The target is an abasic site processing protein from Comamonadaceae, possibly a single domain of it. Its sequence: MESDPDTPKLVNARSETVTTSSNFRDAWLAGQRCIVPMQAFMEDDWRSRKAVPTRIARVDGVPLGVAGLWESWTGVDGEVIISYALLTVNANSHALMSRYQQPGNEKRMLAILNEGAYDAWLNARPEKAKEFMRAYPANWLTANPVENGRQ

The site is a largely nonpolar surface where exposed strands lie beside a helix. The starting design is a 92-residue minibinder: MLSELIREIFEILGEKYAILIMASKKKPYYKFSVYILDLEKNKFIAGLKFELEDGKLKLKEINPKLGVLSEEKIEELRKAGEEYAKKYNENN

Predicted starting complex, target first:
């Protein structure tokens, strides 16, 4: 089933295997890193045994800075097309994110950067870049259920 | 600092666009680009290109796709980028 063009889909890259992945290793080794700001992201809360859409954002309202990898392609008309993937980390023991994904599966979360690390992330050598792949502190995130189909 | 520019871009454009901050690997010069993409299809909408020349950060280029953003939005982006560069230079 094709993805809905009005609803963006996350393309993820597991930071643990990025250096050997056929899809991502070239971008990683080339240092093709980016930061993808977003106000919030969506996860399903499974505590009630059914998916409850939940909006996750910083408690202070500042946009999240998600670590990513990019590639560019030149289109037929010479236009630049940018593709990117969002880096993820394990969240099995994360105080917030561990409860927001389907039970029984490995828990994942986006690799969210502290603002003080943005320049260092963009400029790091590839062999040091995995040091930025850490779980974001749970105390700095808030989670709010989203009502479906309402007004 | 960079988070302030990001917030201002979101305020100008809203959340229907993706923003990528993409690094330059060229040394000793620091440069980066802020790409604004169609959130649904990742198509280029506009780009702000920054370069460090003689120790000064400059907004070198805005490259909007014609007919997508209003002229007012483009001018707001330009002013945001120029103010970011000015503040960067005051602090470095």
């Amino acid at each position: 089933m094709e993805s809905d063009p009005d609803t963006p889909k996350l393309v993820n890259a597991r930071s643990e295997t990025v250096t050997t992945s056929s899809n991502f290793r070239d971008a990683w080794l080339a240092g093709q890193r980016c930061i993808v700001p977003m106000q919030a992201f969506m996860e399903d809360d499974w505590r009630s045994r059914k998916a409850v859409p939940t909006r996750i954002a910083r408690v202070d309202g500042v946009p999240l800075g998600v670590a990513g990898l990019w590639e560019s392609w030149t289109g037929v008309d010479g236009e630049v097309i940018i593709s990117y993937a969002l880096l993820t980390v394990n969240a099995n023991s994360h105080a917030l994110m561990s409860r927001y994904q389907q039970p029984g599966n490995e828990k994942r979360m986006l690799a969210i950067l502290n603002e003080g690390a943005y320049d260092a992330w963009l400029n790091a050598r590839p062999e040091k870049a995995k040091e930025f792949m850490r779980a974001y502190p749970a105390n700095w995130l808030t989670a709010n259920p989203v009502e479906n189909g309402r007004q | 600092m960079l988070s302030e520019l990001i917030r201002e871009i979101f305020e100008i454009l809203g959340e229907k666009y993706a923003i990528l901050i993409m690094a330059s690997k060229k040394k000793p010069y620091y440069k980066f680009s802020v790409y604004i993409l169609d959130l649904e299809k990742n198509k280029f909408i506009a780009g702000l290109k920054f370069e460090l020349e003689d120790g000064k950060l400059k907004l070198k280029e805005i490259n909007p796709k014609l007919g997508v953003l209003s002229e007012e939005k483009i001018e707001e982006l330009r002013k945001a980028g120029e103010e970011y560069a000015k503040k960067y230079n005051e602090n470095n």

The binder's first strand pairs with the target's backbone at I35, while its first helix lies against the target's P37, E115 and Y118. Nothing here is measured: the structures are predicted, and each effect comes from comparing how the modelled interfaces score. Every design is made from, and compared with, the best so far, called the reference.

What does L2A do in the binder's first helix, where leucine rests on the target's Y118? It brings a large predicted loss, with no reliable placement on the target. Alanine is probably too short to cover the aromatic ring.

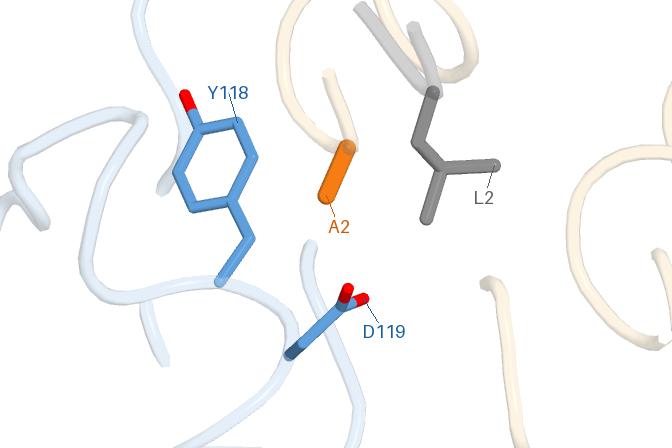
L2A near the target's Y118 and D119, with the old side chain gray, the new one orange and target residues blue. Each close-up shows one of several predicted models, with close polar atoms joined by dashes; some don't hold up in repeat predictions, and the text doesn't count them.

How about M22Q with Y30N, when the strand methionine lies against the target's W70 and I82 and the loop tyrosine only grazes its D119 and N123? This is a much poorer predicted binder, and its position is uncertain. A polar amide may suit that greasy patch badly, though the two changes cannot be separated.

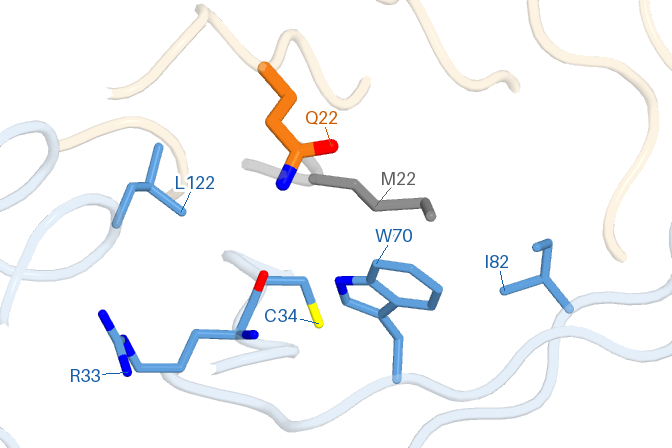
M22Q, laid onto the earlier pose, with the target's C34, W70 and I82.

What follows from L20Y and A23E in the first strand, where leucine meets the target's C34 and Y84 and alanine meets its L122? The design is far inferior by the score and finds no convincing pose. A charge beside L122 could be costly, as could a bulky ring at position 20.

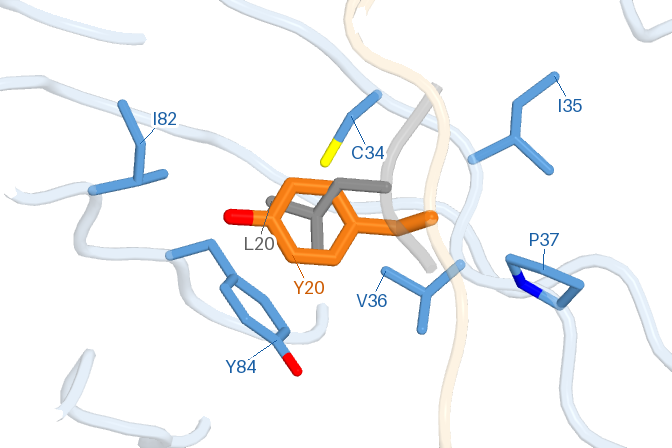
L20Y among the target's C34, V36 and Y84.

And if L20Y comes instead with I21L, replacing an isoleucine that touches the target's I35 and bonds to its backbone? The predicted loss is large. L21 keeps both interactions, and Y20 trades C34 for V36 while hydrogen bonding to the target's Y84, but the binder shifts. The tyrosine may be hard to accommodate, or the strand may prefer beta-branched isoleucine.

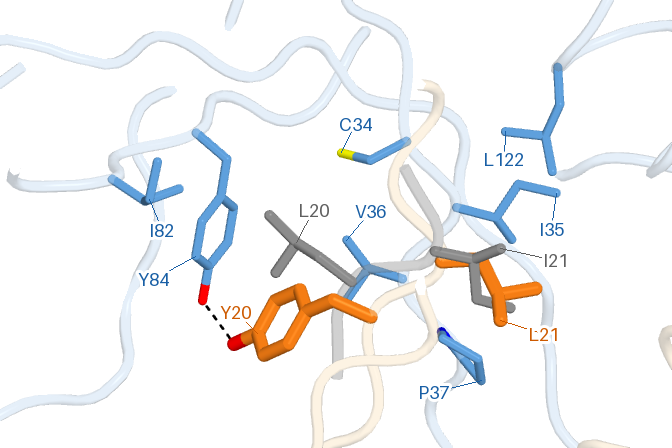
L20Y and I21L with the target's I35, V36 and Y84.

Where does L2Y lead, swapping the leucine on the target's Y118 for an aromatic ring? It gives a far poorer predicted binder with no dependable pose. Since alanine fares similarly, this position seems to want a medium-sized aliphatic side chain.

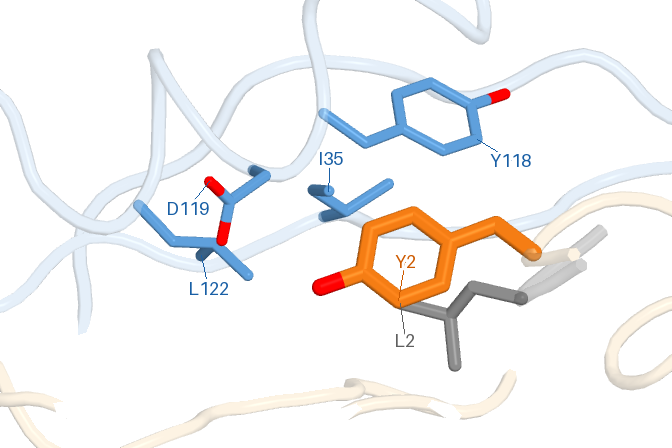
L2Y beside the target's Y118, D119 and L122.

What comes of A23W alone, at the strand alanine facing the target's L122? The result is a large predicted gain, and this design becomes the reference. Tryptophan still contacts L122, presumably burying more nonpolar surface. The binder also shifts: its I6 reaches the target's Y118, F10 reaches M38, and E15 forms a salt bridge with R55. These may contribute, despite the loss of the binder's S3 hydrogen bond to E115 and its Y35 contact with I82.

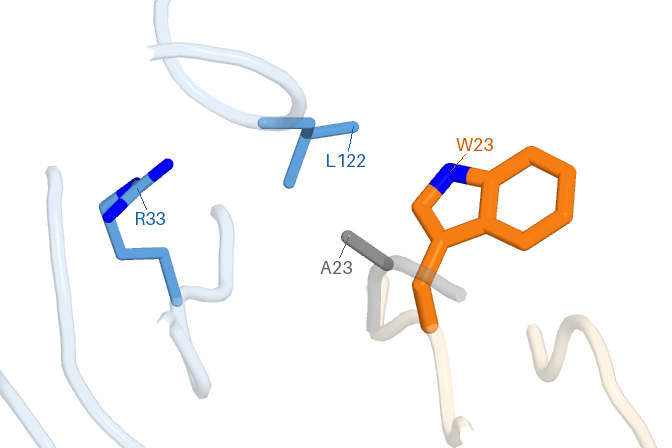
A23W with the target's R33 and L122.

How do A18S and L37V fare, given that the first-strand alanine skims the target's V36, P37 and M38 and the second-strand leucine leans on its Y84? They are far inferior by the score. S18 hydrogen bonds to the backbone of P37, but V37 hardly reaches Y84, and the binder's K43 and F44 lose polar links to the target's D4, D6 and T7. The new bond apparently cannot offset these losses.

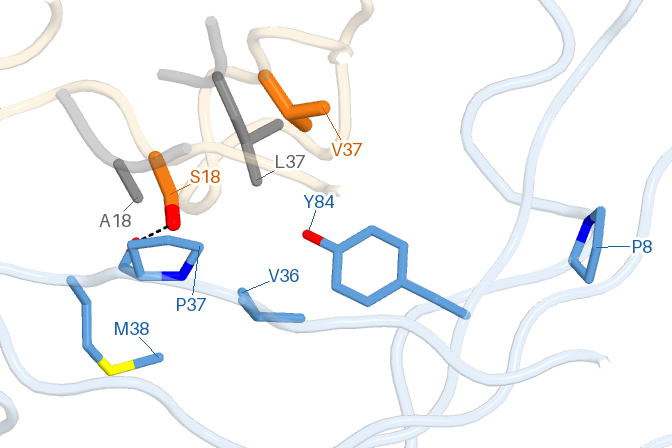
A18S and L37V near the target's P37, M38 and Y84.

What happens with R7K, at a helix arginine with no lasting target contact, plus M22I, at the methionine on the target's W70 and I82? This is a better predicted binder, and both changes pass into the reference. K7 has no lasting contact either, and I22 keeps only W70. The binder's L20 gains the target's V36, and its N42 and F44 engage Y84, though K43 loses its links to D4 and T7. Isoleucine may steady the strand while staying nonpolar, but neither change is tested alone.

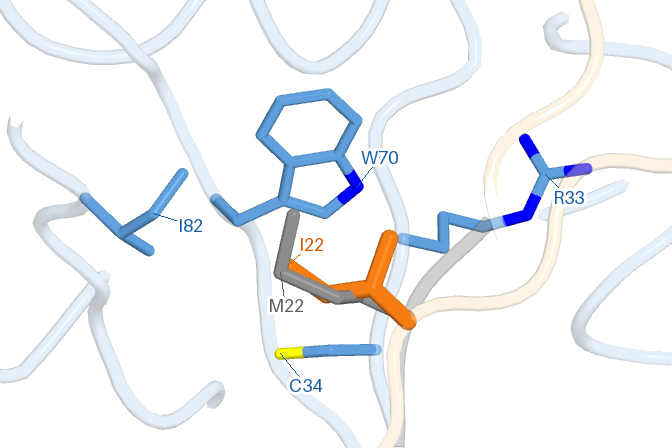
M22I with the target's C34, W70 and I82.

What about L20N and I21R, when the leucine covers the target's C34, V36 and Y84 and the isoleucine sits on its P37 and pairs with the I35 backbone? A large predicted loss follows. The binder moves, leaving N20 on the target's W70 and R21 only brushing R33, W70 and L122. The I35 pairing and the R55 salt bridge disappear, suggesting that this stretch needs nonpolar side chains to stay in register.

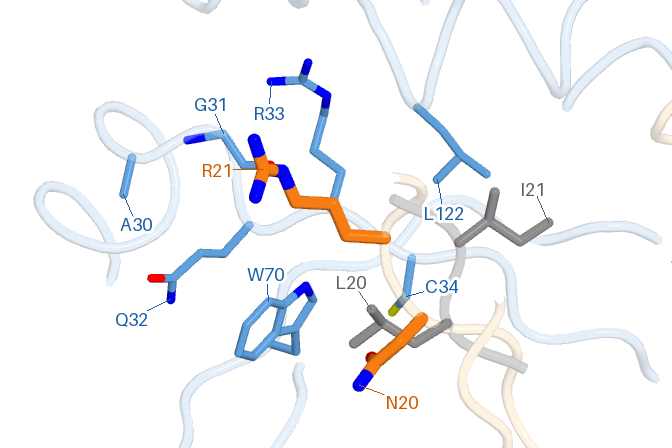
I21R and L20N near the target's R33, W70 and L122, with the old binder laid onto the new pose.

What is the effect of F10L, at the helix residue spanning the target's P37, M38 and P63, together with Y35R, at the second-strand residue on its I82? The design is much inferior by the score. Both new side chains keep the same partners, and although the binder's L20 loses the target's V36, the contacts explain little. Smaller leucine or charged arginine may fit these nonpolar spots less well.

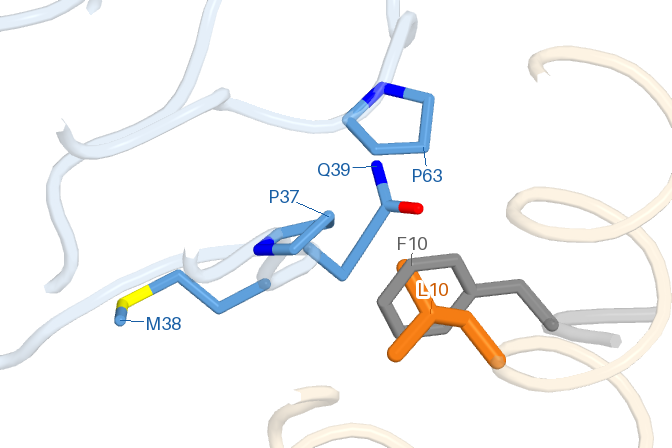
F10L against the target's P37, M38 and P63.

How does E40W play out, at a loop glutamate with no regular target contact? It makes a far poorer predicted binder. Tryptophan lands on the target's T7 and P8, but the pose shifts, breaking the backbone bond from the binder's I19 to P37 and separating its I6 from Y118 and A18 from M38. The peripheral contact seems to come at the expense of central ones.

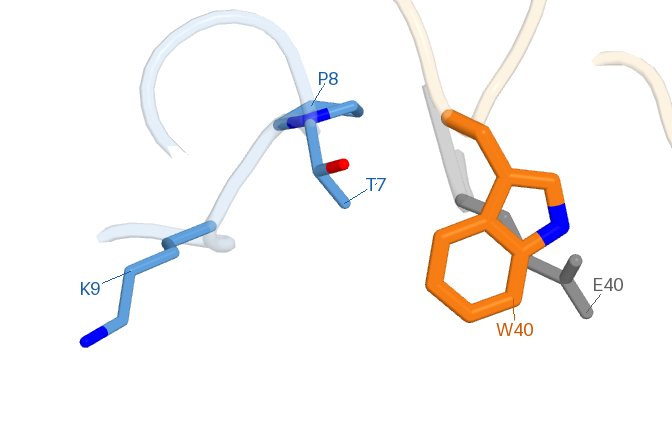
W40 from the E40W change, beside the target's T7, P8 and K9.

What does A18S do by itself, now that the alanine nestles against the target's M38? The predicted loss is large. Serine instead touches and hydrogen bonds to the target's Y84, which loses its contact with the binder's F44. In both designs with this serine, a new hydrogen bond seems poor compensation for disturbed contacts.

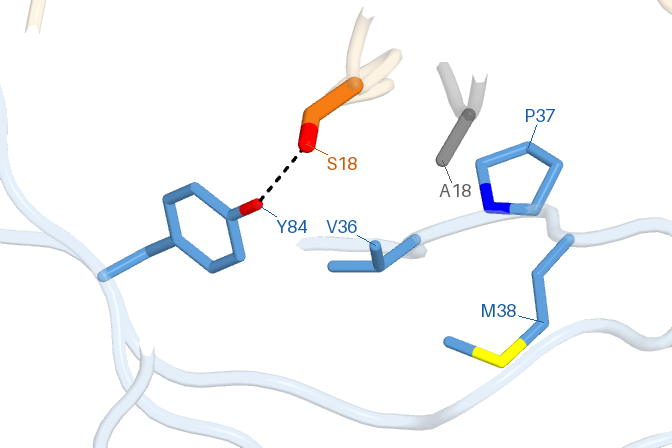
A18S with the target's M38 and Y84.

What results from F10E and I19V, where phenylalanine covers the target's P37, M38 and P63 and the strand isoleucine both touches P37 and bonds to its backbone? The pair is far inferior by the score, with no trustworthy pose. Burying a charge on that patch is a plausible cause, though the shorter valine may share the blame.

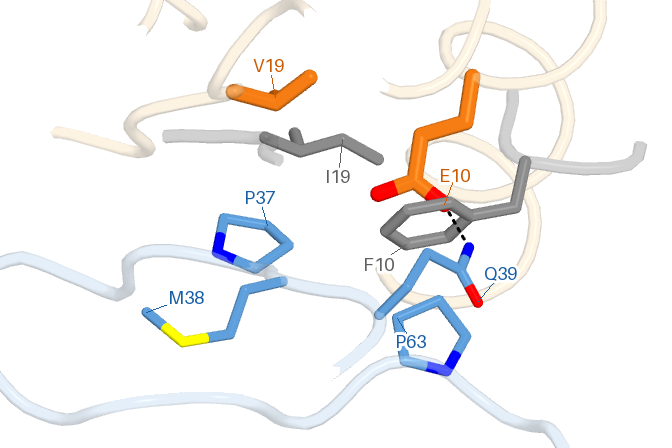
F10E and I19V near the target's P37, M38 and P63.

And E15K with Y35S, when the loop glutamate touches the target's Q39 and forms a salt bridge with its R55, and the tyrosine rests on its I82? This is a much poorer predicted binder whose placement is uncertain. Lysine could repel R55, and serine offers I82 little surface; either might be responsible.

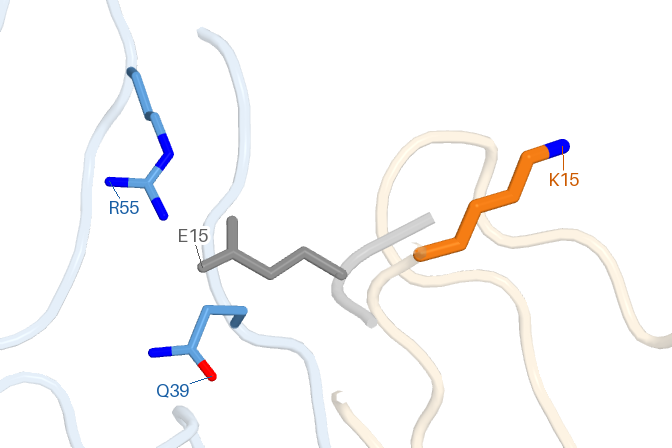
E15K, laid onto the earlier pose, with the target's Q39 and R55.

What does N91E do in the binder's second helix, where asparagine has no steady contact with the target? The design is about level by the score, so the reference stands. Glutamate also stays clear of the target, which likely explains the indifference.

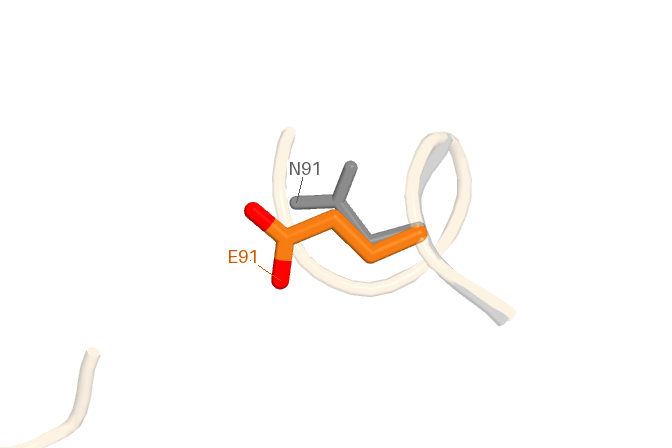
N91E, with no target residue close enough to draw.

The best design overall carries R7K, M22I and A23W, and is a far better predicted binder than the start, with a confidently modelled interface: MLSELIKEIFEILGEKYAILIIWSKKKPYYKFSVYILDLEKNKFIAGLKFELEDGKLKLKEINPKLGVLSEEKIEELRKAGEEYAKKYNENN

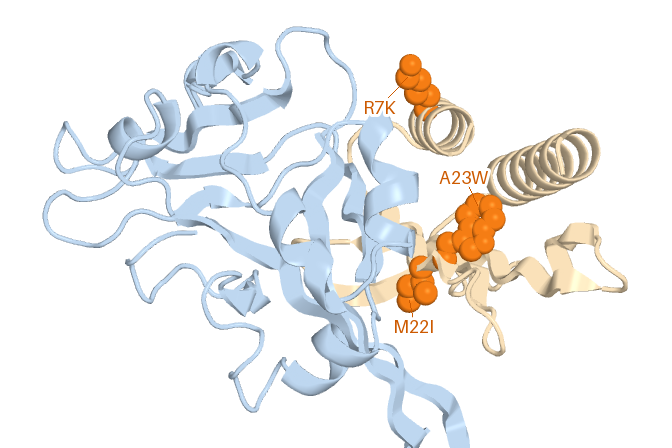
The final complex, with the target pale blue, the binder pale orange and side chains that differ from the start as orange spheres.

What, then, does this target want? The predictions favor a binder strand paired with the target's I35 and P37 through I21 and I19, with small nonpolar A18 at M38, L20 over C34, V36 and Y84, and I22 on W70. On the binder's helix they favor aliphatic I6 and aromatic F10 around the target's P37 and P63. The binder's Y35, L37 and F44 cover the target's I82 and Y84, while N42 hydrogen bonds to Y84 and acidic E15 meets R55. Leucine at binder position 2 and tryptophan at 23 are also favored, although neither shows a steady contact in the final model.

The predictions disfavor polar or charged side chains on the nonpolar patches, serine at binder position 18, tryptophan at 40, and any added contact that costs the strand pairing. Many of these preferences rest on paired changes and remain tentative.